# Fitting a nanobody to a Gp49 family protein

A tyrosine on one of the target's helices sits at the center of this binding site, offering a ring to pack against and a hydroxyl for hydrogen bonding. The target is a Gp49 family protein from Bilophila, possibly a single domain of it, and the binder is a nanobody. All structures and binding effects described here are computed, and none has been tested by experiment.

Target sequence: MSDLKTYIGVKRIQAEPQERNGKPGYRVIYGPDGYESWSPKDVFEAAYLPISRPDRLMVDDINDFINASDVHVEKRGEKSTLVEIEFPTGWKDYEVSSCVDPANYDEELGKQYALANIASRLWKTLGFVLQWADHGLKTT

Starting nanobody: QVQLVESGGGLVQAGGSLRLSCAASGSDISKYHMGWYRQAPGKQRELVAAISTKGKTLYADSVKGRFTLSRDNAKNTVYLQMNSLKPEDTAVYYCNVLLNFGYWGQGTQVTVSS

This is the structural model for those sequences.
């Protein structure tokens, strides 16, 4: 009888680029025990992004995450800017900015306004992930 | 290093008005898009108004028609005129360069009573 159950988890690791057998990849270090593995480049980069500090998110981390995302900007009507962002995970977020008077429409300001709101939510989302990766789950 | 000082907050009855000021020093803000954010207890900081280097403005839906953002580049200052205030506008208000999450001033408290 199968007893398989589905679990998810997150990890914070350290790694550096390293070739092995002529193939690009990463030397990966887990936890304080120093357990090592090697990962092919494409496998590693599908699973990990760098953060600038080991214990907290910085402005550059948020900006790097946004810069790694696909951003689409569209004028809607006479006074609105719709921003769609697809993060590297494939998750999408949306934001609309609108001016009161159409004469105030400015696509670049509208884009930056919308991205500011997206970035604020992303701080919370990635902060949650980092807390889990760094401290795990509480035990009862 | 840019330093931003918010002022003009206070206690006001619903329907009232306040004018917030954001005085900058250490850098010329005329070349930056500026924003006003607010944070109520237990809530995330939210962007409520932004003004471009050319004076174009955008507002959150919750404050449209009630808040007016302006800038005086000669005084290195931005202003937020808040009219028709509601209890839901109660928060600490902060100004900043748009997308500059690495610095926040002390903010200025706005409290709107019913």
């Amino acid at each position: 009888m199968s007893d398989l159950k589905t679990y998810i988890g997150v990890k914070r690791i350290q790694a550096e680029p390293q070739e092995r057998n002529g193939k690009p990849g990463y030397r990966v270090i887990y936890g304080p025990d120093g357990y090592e593995s090697w990962s092919p480049k494409d496998v590693f980069e599908a699973a990990y992004l760098p953060i600038s500090r080991p214990d907290r998110l910085m402005v550059d981390d948020i900006n790097d995450f946004i810069n790694a995302s696909d951003v689409h900007v569209e004028k809607r009507g006479e006074k609105s800017t719709l921003v769609e962002i697809e993060f590297p995970t494939g998750w999408k977020d949306y934001e609309v900015s609108s001016c009161v008077d159409p004469a105030n429409y400015d696509e670049e300001l509208g884009k930056q306004y919308a991205l500011a709101n997206i970035a604020s939510r992303l701080w919370k989302t990635l902060g949650f992930v980092l807390q889990w990766a760094d401290h795990g789950l509480k035990t009862t | 290093q840019v330093q931003l000082v918010e002022s003009g907050g206070g206690l006001v009855q619903a329907g009232g008005s306040l004018r917030l000021s954001c005085a900058a020093s250490g850098s010329d803000i005329s070349k930056y898009h500026m924003g006003w954010y607010r944070q109520a207890p237990g809530k995330q900081r939210e962007l409520v108004a932004a003004i471009s280097t050319k004076g174009k403005t955008l507002y959150a839906d919750s404050v449209k028609g009630r808040f007016t953002l302006s800038r005086d580049n000669a005084k290195n200052t931005v202003y937020l005129q808040m009219n028709s205030l509601k209890p839901e506008d109660t928060a600490v208000y902060y100004c900043n360069v748009l997308l500059n999450f690495g610095y926040w001033g002390q903010g200025t408290q706005v409290t709107v009573s019913s």

Residues are numbered sequentially along each chain, without an antibody numbering scheme. The central tyrosine is the target's Tyr113, initially met by the binder's Leu47, Ala50, Leu58 and Ala60. Each candidate is compared with the working design, the best one so far.

## The binder's loops along the Tyr113 helix

The first candidate carries L98Y, replacing a CDR3 leucine that packs against the target's Gln112. This is predicted to impair binding and is dropped. The model finds no reliable placement for the nanobody, perhaps because a rigid ring needs more room than the leucine occupies.

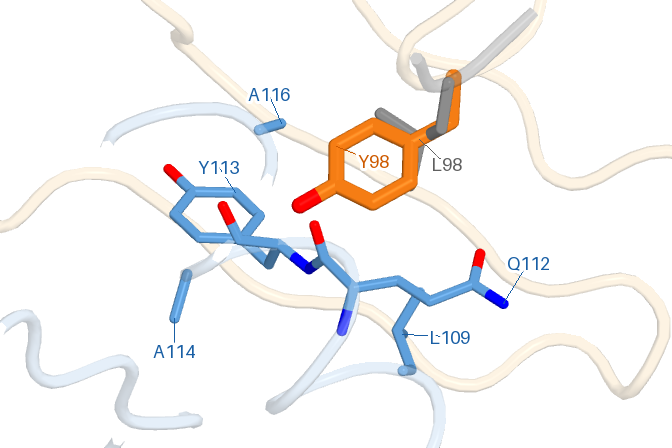
L98Y overlaid on the earlier pose near target Gln112 and Tyr113, with the old side chain gray, the new one orange and target residues blue. Here and below, any dashes link polar atoms that lie close in one sampled model; a bond that most other predictions lack is treated as absent in the text.

The next combines K56R, L99G and G102E. In CDR2, Lys56 hydrogen-bonds to the backbone of target Ala103 and lies against Asn104 and Asp106. In CDR3, Leu99 rests on target Leu115 and Ala116, while Gly102 grazes Val59. Predicted binding hardly changes, so the working design stands. Arg56 adds a bond to the target's Tyr105 backbone, but Gly99 gives up packing, and Glu102 settles on Val59 near the like-charged Asp60. Gains and losses may cancel.

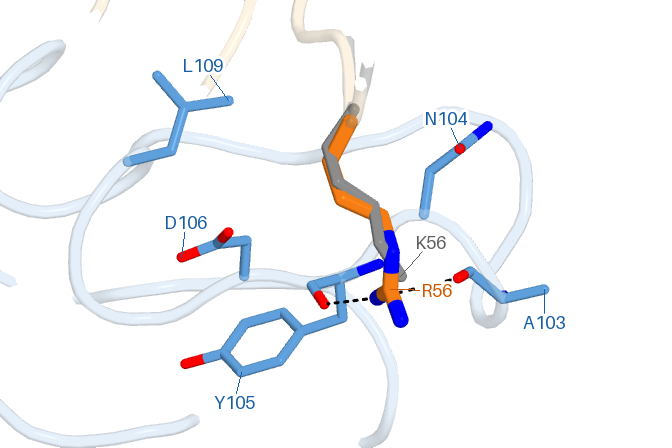
K56R beside target Ala103, Asn104, Tyr105 and Asp106.

L98E and L99M together replace the leucines touching target Gln112, Leu115 and Ala116. By the model, this candidate is less likely to bind, and it is discarded. Its pose is uncertain. Placing a charge against the helix could be costly, although the methionine may share responsibility.

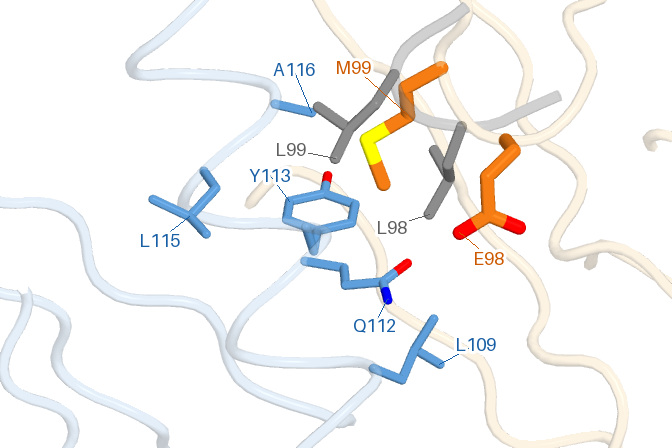
L98E and L99M superimposed on the earlier pose, with target Gln112, Leu115 and Ala116.

In CDR2, S52N and L58N change a serine touching target Leu109 and a leucine nestled among Ser98, Cys99, Leu109 and Tyr113. The pair is predicted to impair binding and is not kept. No dependable pose emerges; plausibly, a polar amide is a poor substitute for leucine on this largely nonpolar patch.

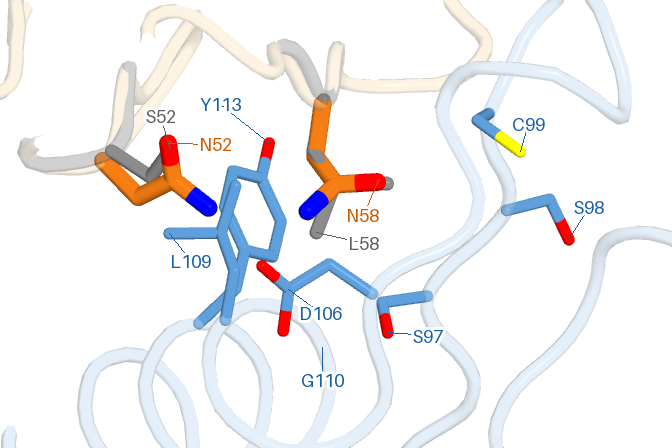
S52N and L58N laid onto the earlier pose near target Cys99, Leu109 and Tyr113.

H33N alters a CDR1 histidine that lies against target Leu109 and Gln112. The mutation is predicted to improve binding and enters the working design. Asn33 still touches Leu109 and now hydrogen-bonds to Gln112. Elsewhere, binder Ser52 bonds to target Asp106, and the backbone of binder Thr57 to target Asn104. The smaller side chain may let the neighboring loop settle closer.

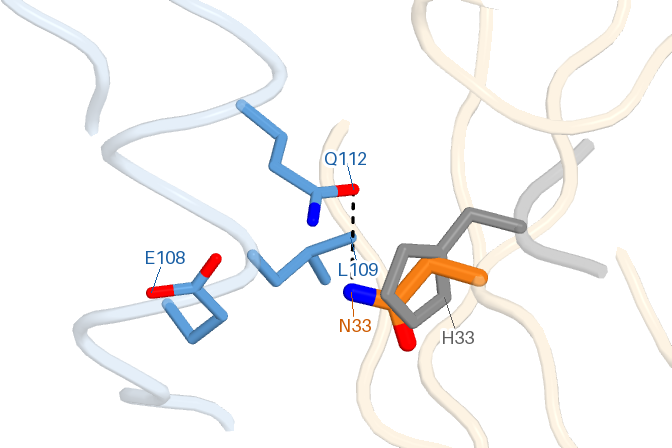
H33N next to target Glu108, Leu109 and Gln112.

## CDR2 and the Leu109 patch

L58K and Y59K replace the binder leucine covering target Leu109 and Tyr113 and a neighboring tyrosine that only brushes Tyr113. The model rates binding as less likely, and both are set aside. Lys58 hydrogen-bonds to target Ser97 and still reaches Leu109 and Tyr113, but leaves Ser98 and Cys99. Lys59 remains marginal, and the Thr57 bond disappears. Burying charge at position 58 may cost more than its new bond repays.

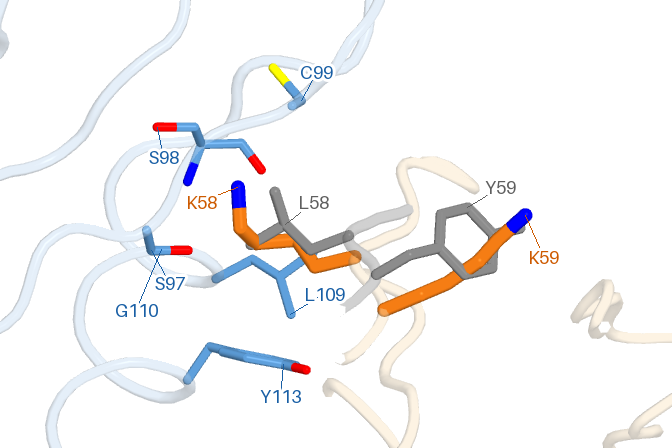
L58K and Y59K with target Ser97, Cys99, Leu109 and Tyr113.

S52G and Y59G remove the serine that bonds to target Asp106 and packs on Leu109, along with the same peripheral tyrosine. This candidate is more likely to bind, by the model, and becomes the working design. Both glycines make only glancing contact, and binder Phe101, which has shifted to target Val59, loses its packing there. These contacts do not explain the gain, though added backbone freedom might.

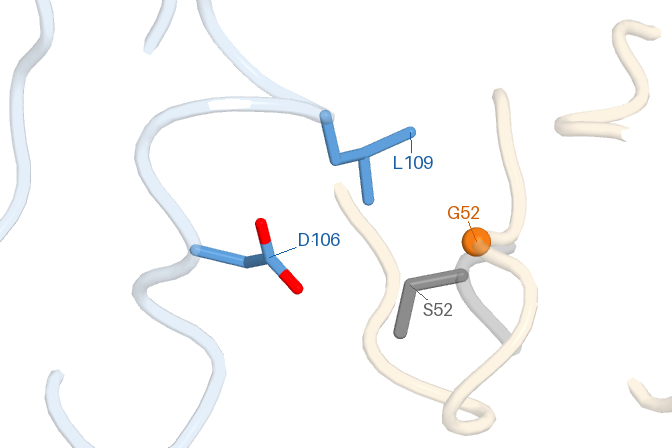
S52G beside target Asp106 and Leu109.

G55Y and F101H change binder residues that merely skim target Asn104 and Val59, respectively. Predicted binding stays about level, and neither mutation is retained. The replacements are just as detached, suggesting that neither ring finds a useful partner.

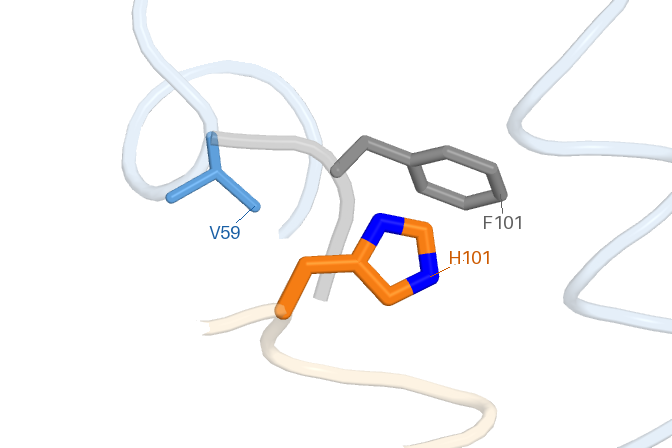
F101H near target Val59, with the old binder laid onto the new pose.

## CDR3 and the surrounding helices

L98Q revisits the leucine on target Gln112. The model sees little difference in binding, so leucine stays. Gln98 keeps that contact, although binder Leu99 slips off target Leu115. Since glutamine is tolerated where tyrosine is not, moderate size may matter more here than being strictly nonpolar.

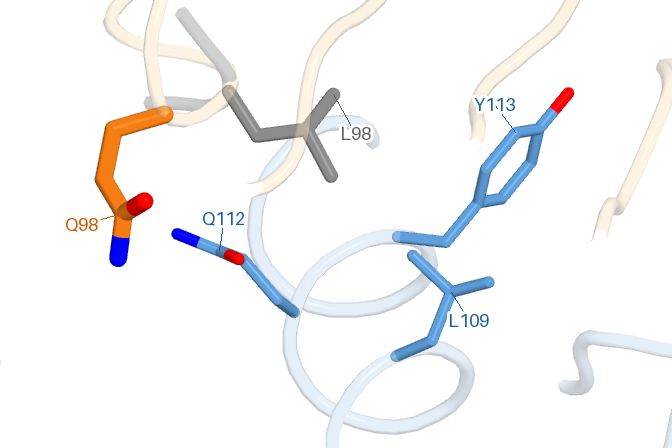
L98Q with target Leu109, Gln112 and Tyr113.

N33K and L99F replace the asparagine bonded to target Gln112 and the leucine resting on Ala116. Together they are predicted to impair binding severely and are rejected. The model cannot settle on a binding pose. Both side chains are larger and could crowd the helix, but their effects cannot be separated.

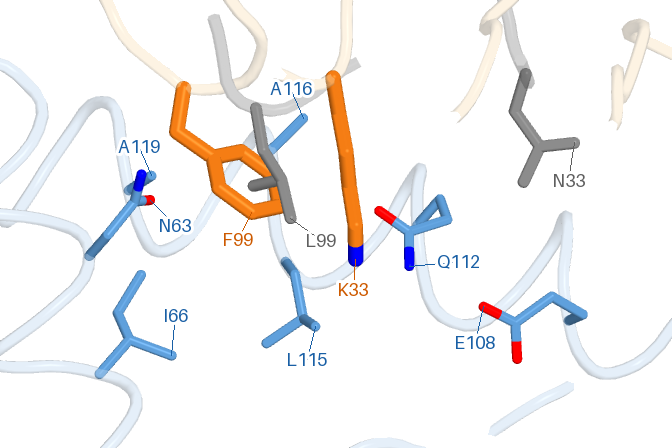
N33K and L99F near target Glu108, Gln112, Leu115 and Ala116.

N100R lengthens a CDR3 residue that just reaches target Val59. It leaves predicted binding essentially unchanged and is not adopted. The arginine makes no consistent target contact, so its charge apparently goes unused.

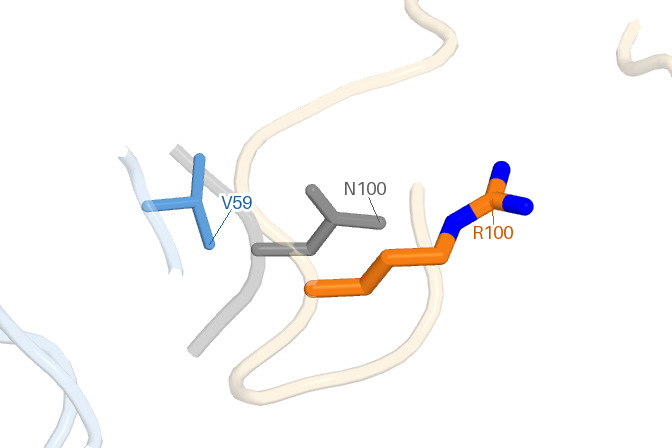
N100R near target Val59.

Another candidate joins N100R to L99D and F101L. Beforehand, Leu99 faces the target's Ala116 region, while Asn100 and Phe101 graze Val59. The trio is predicted to improve binding and is carried forward. Arg100 now forms salt bridges with target Asp60 and Asp64 and lies against Asn63. Leu101 packs on Val59 and makes a backbone hydrogen bond with Asn63, and binder Tyr103 also reaches Val59.

There are apparent costs: Asp99 touches target Gln112 but approaches the like-charged Glu108, and Asn33 trades its Gln112 bond for packing. Because arginine alone made little difference, the neighboring mutations probably reposition the loop so that it can meet the acidic helix.

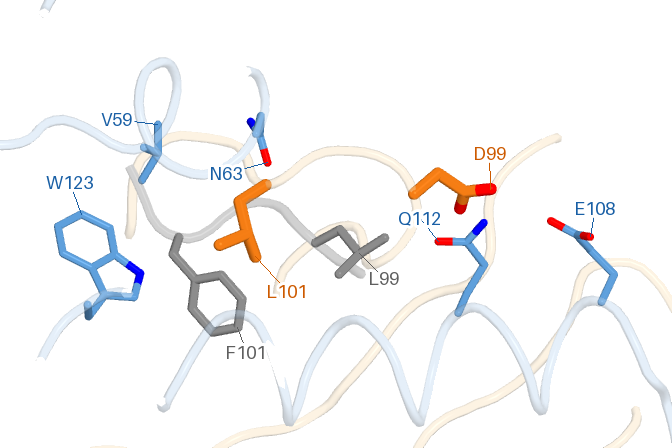
L99D and F101L with target Val59, Asn63, Glu108 and Gln112, the old binder overlaid on the new pose.

K31T and G102M change a CDR1 lysine with no stable target contact and the CDR3 glycine skirting target Val59. The model finds binding more likely, so both join the working design. Yet neither residue gains contact, and Arg100 loses its salt bridge to Asp60. The interface contacts offer no explanation.

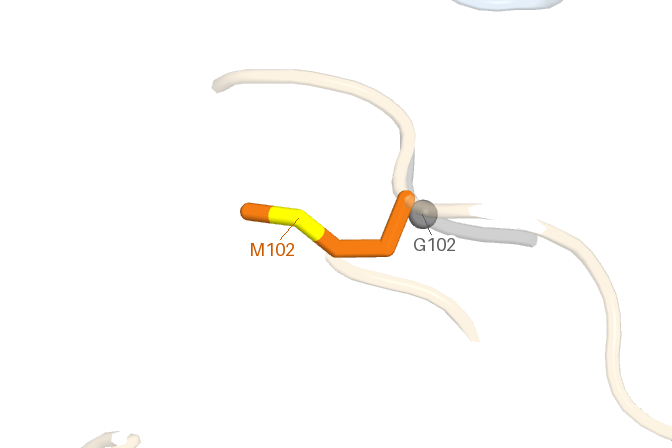
G102M, with no target residue close enough to be drawn.

## Positions facing Tyr113, Leu109 and Val59

A50Y and Y103K replace an alanine against target Tyr113 and a tyrosine that packs on Met58 and Val59 while hydrogen-bonding to Asp60. A large loss of binding is predicted, and the pair is abandoned. No trustworthy pose remains. Tyrosine may not fit the alanine's space, and lysine, despite the nearby acid, lacks a ring's broad packing surface. Either could be responsible.

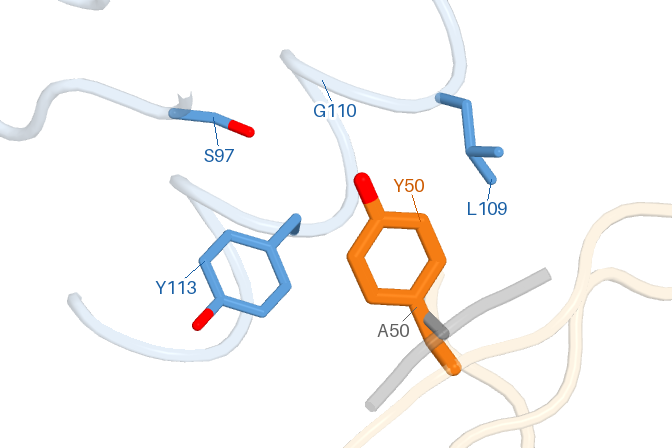
A50Y among target Ser97, Leu109, Gly110 and Tyr113.

G52S, G59Y and M102G restore the starting residues at positions that only lightly touch target Leu109, Tyr113 and Val59. By the model, the result is far less likely to bind, so the working design is unchanged. Ser52 regains its bond to target Asp106, and Asn33 its bond to Gln112. However, binder Leu101 loses its packing on Val59 and Tyr103 on Met58. The reverted positions may act indirectly, by shaping how the loops sit; restored hydrogen bonds do not guarantee a better prediction.

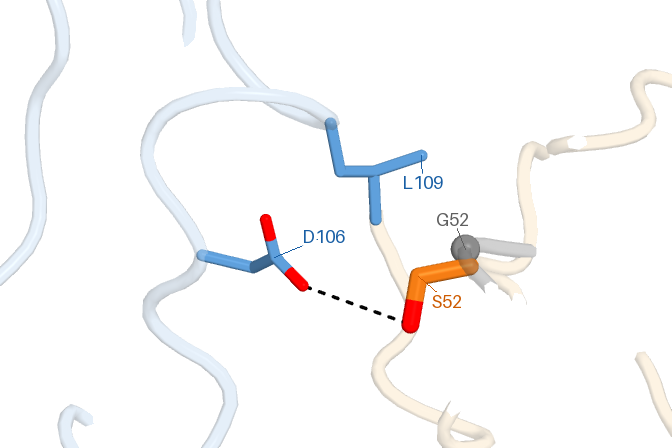
G52S next to target Asp106 and Leu109.

## What the target asks of a binder

The best design carries K31T, H33N, S52G, Y59G, L99D, N100R, F101L and G102M. It is predicted to bind far better than the starting nanobody, with a confidently modeled interface.

Final nanobody: QVQLVESGGGLVQAGGSLRLSCAASGSDISTYNMGWYRQAPGKQRELVAAIGTKGKTLGADSVKGRFTLSRDNAKNTVYLQMNSLKPEDTAVYYCNVLDRLMYWGQGTQVTVSS

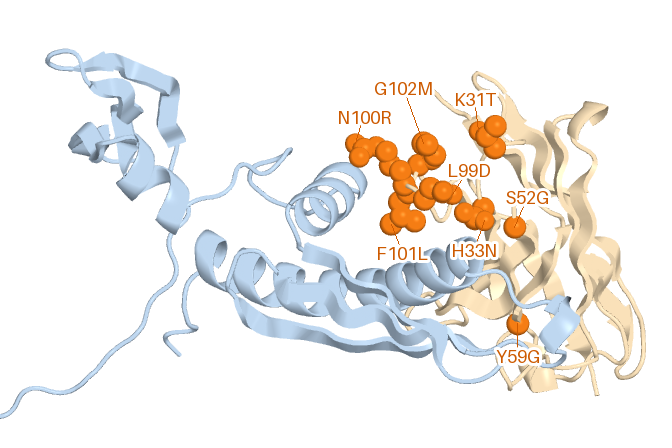
The final complex, with the target pale blue, the binder pale orange and side chains that differ from the start as orange spheres.

The predictions favor compact, nonpolar cover for target Tyr113 and Leu109. The binder's Leu47, Ala50 and Leu58 supply it, supported by a backbone hydrogen bond from Ala60. Near target Gln112, they favor a small amide at position 33 and a medium-sized, uncharged residue at 98. At position 56, lysine or arginine can reach the backbone of target Ala103.

On the target's acidic helix and adjoining loop, the favored arrangement has binder Arg100 paired with Asp64, Leu101 against Val59, and Tyr103 spanning Met58, Val59 and Asp60. Gly52, Gly59 and Met102 are worth keeping as a group despite their slight contact.

The predictions argue against tyrosine at binder position 98. With less certainty, because these mutations come in pairs, they also discourage bulky residues at 33 and 50, polar or charged replacements for Leu58, glutamate at 98, and removing the ring at 103.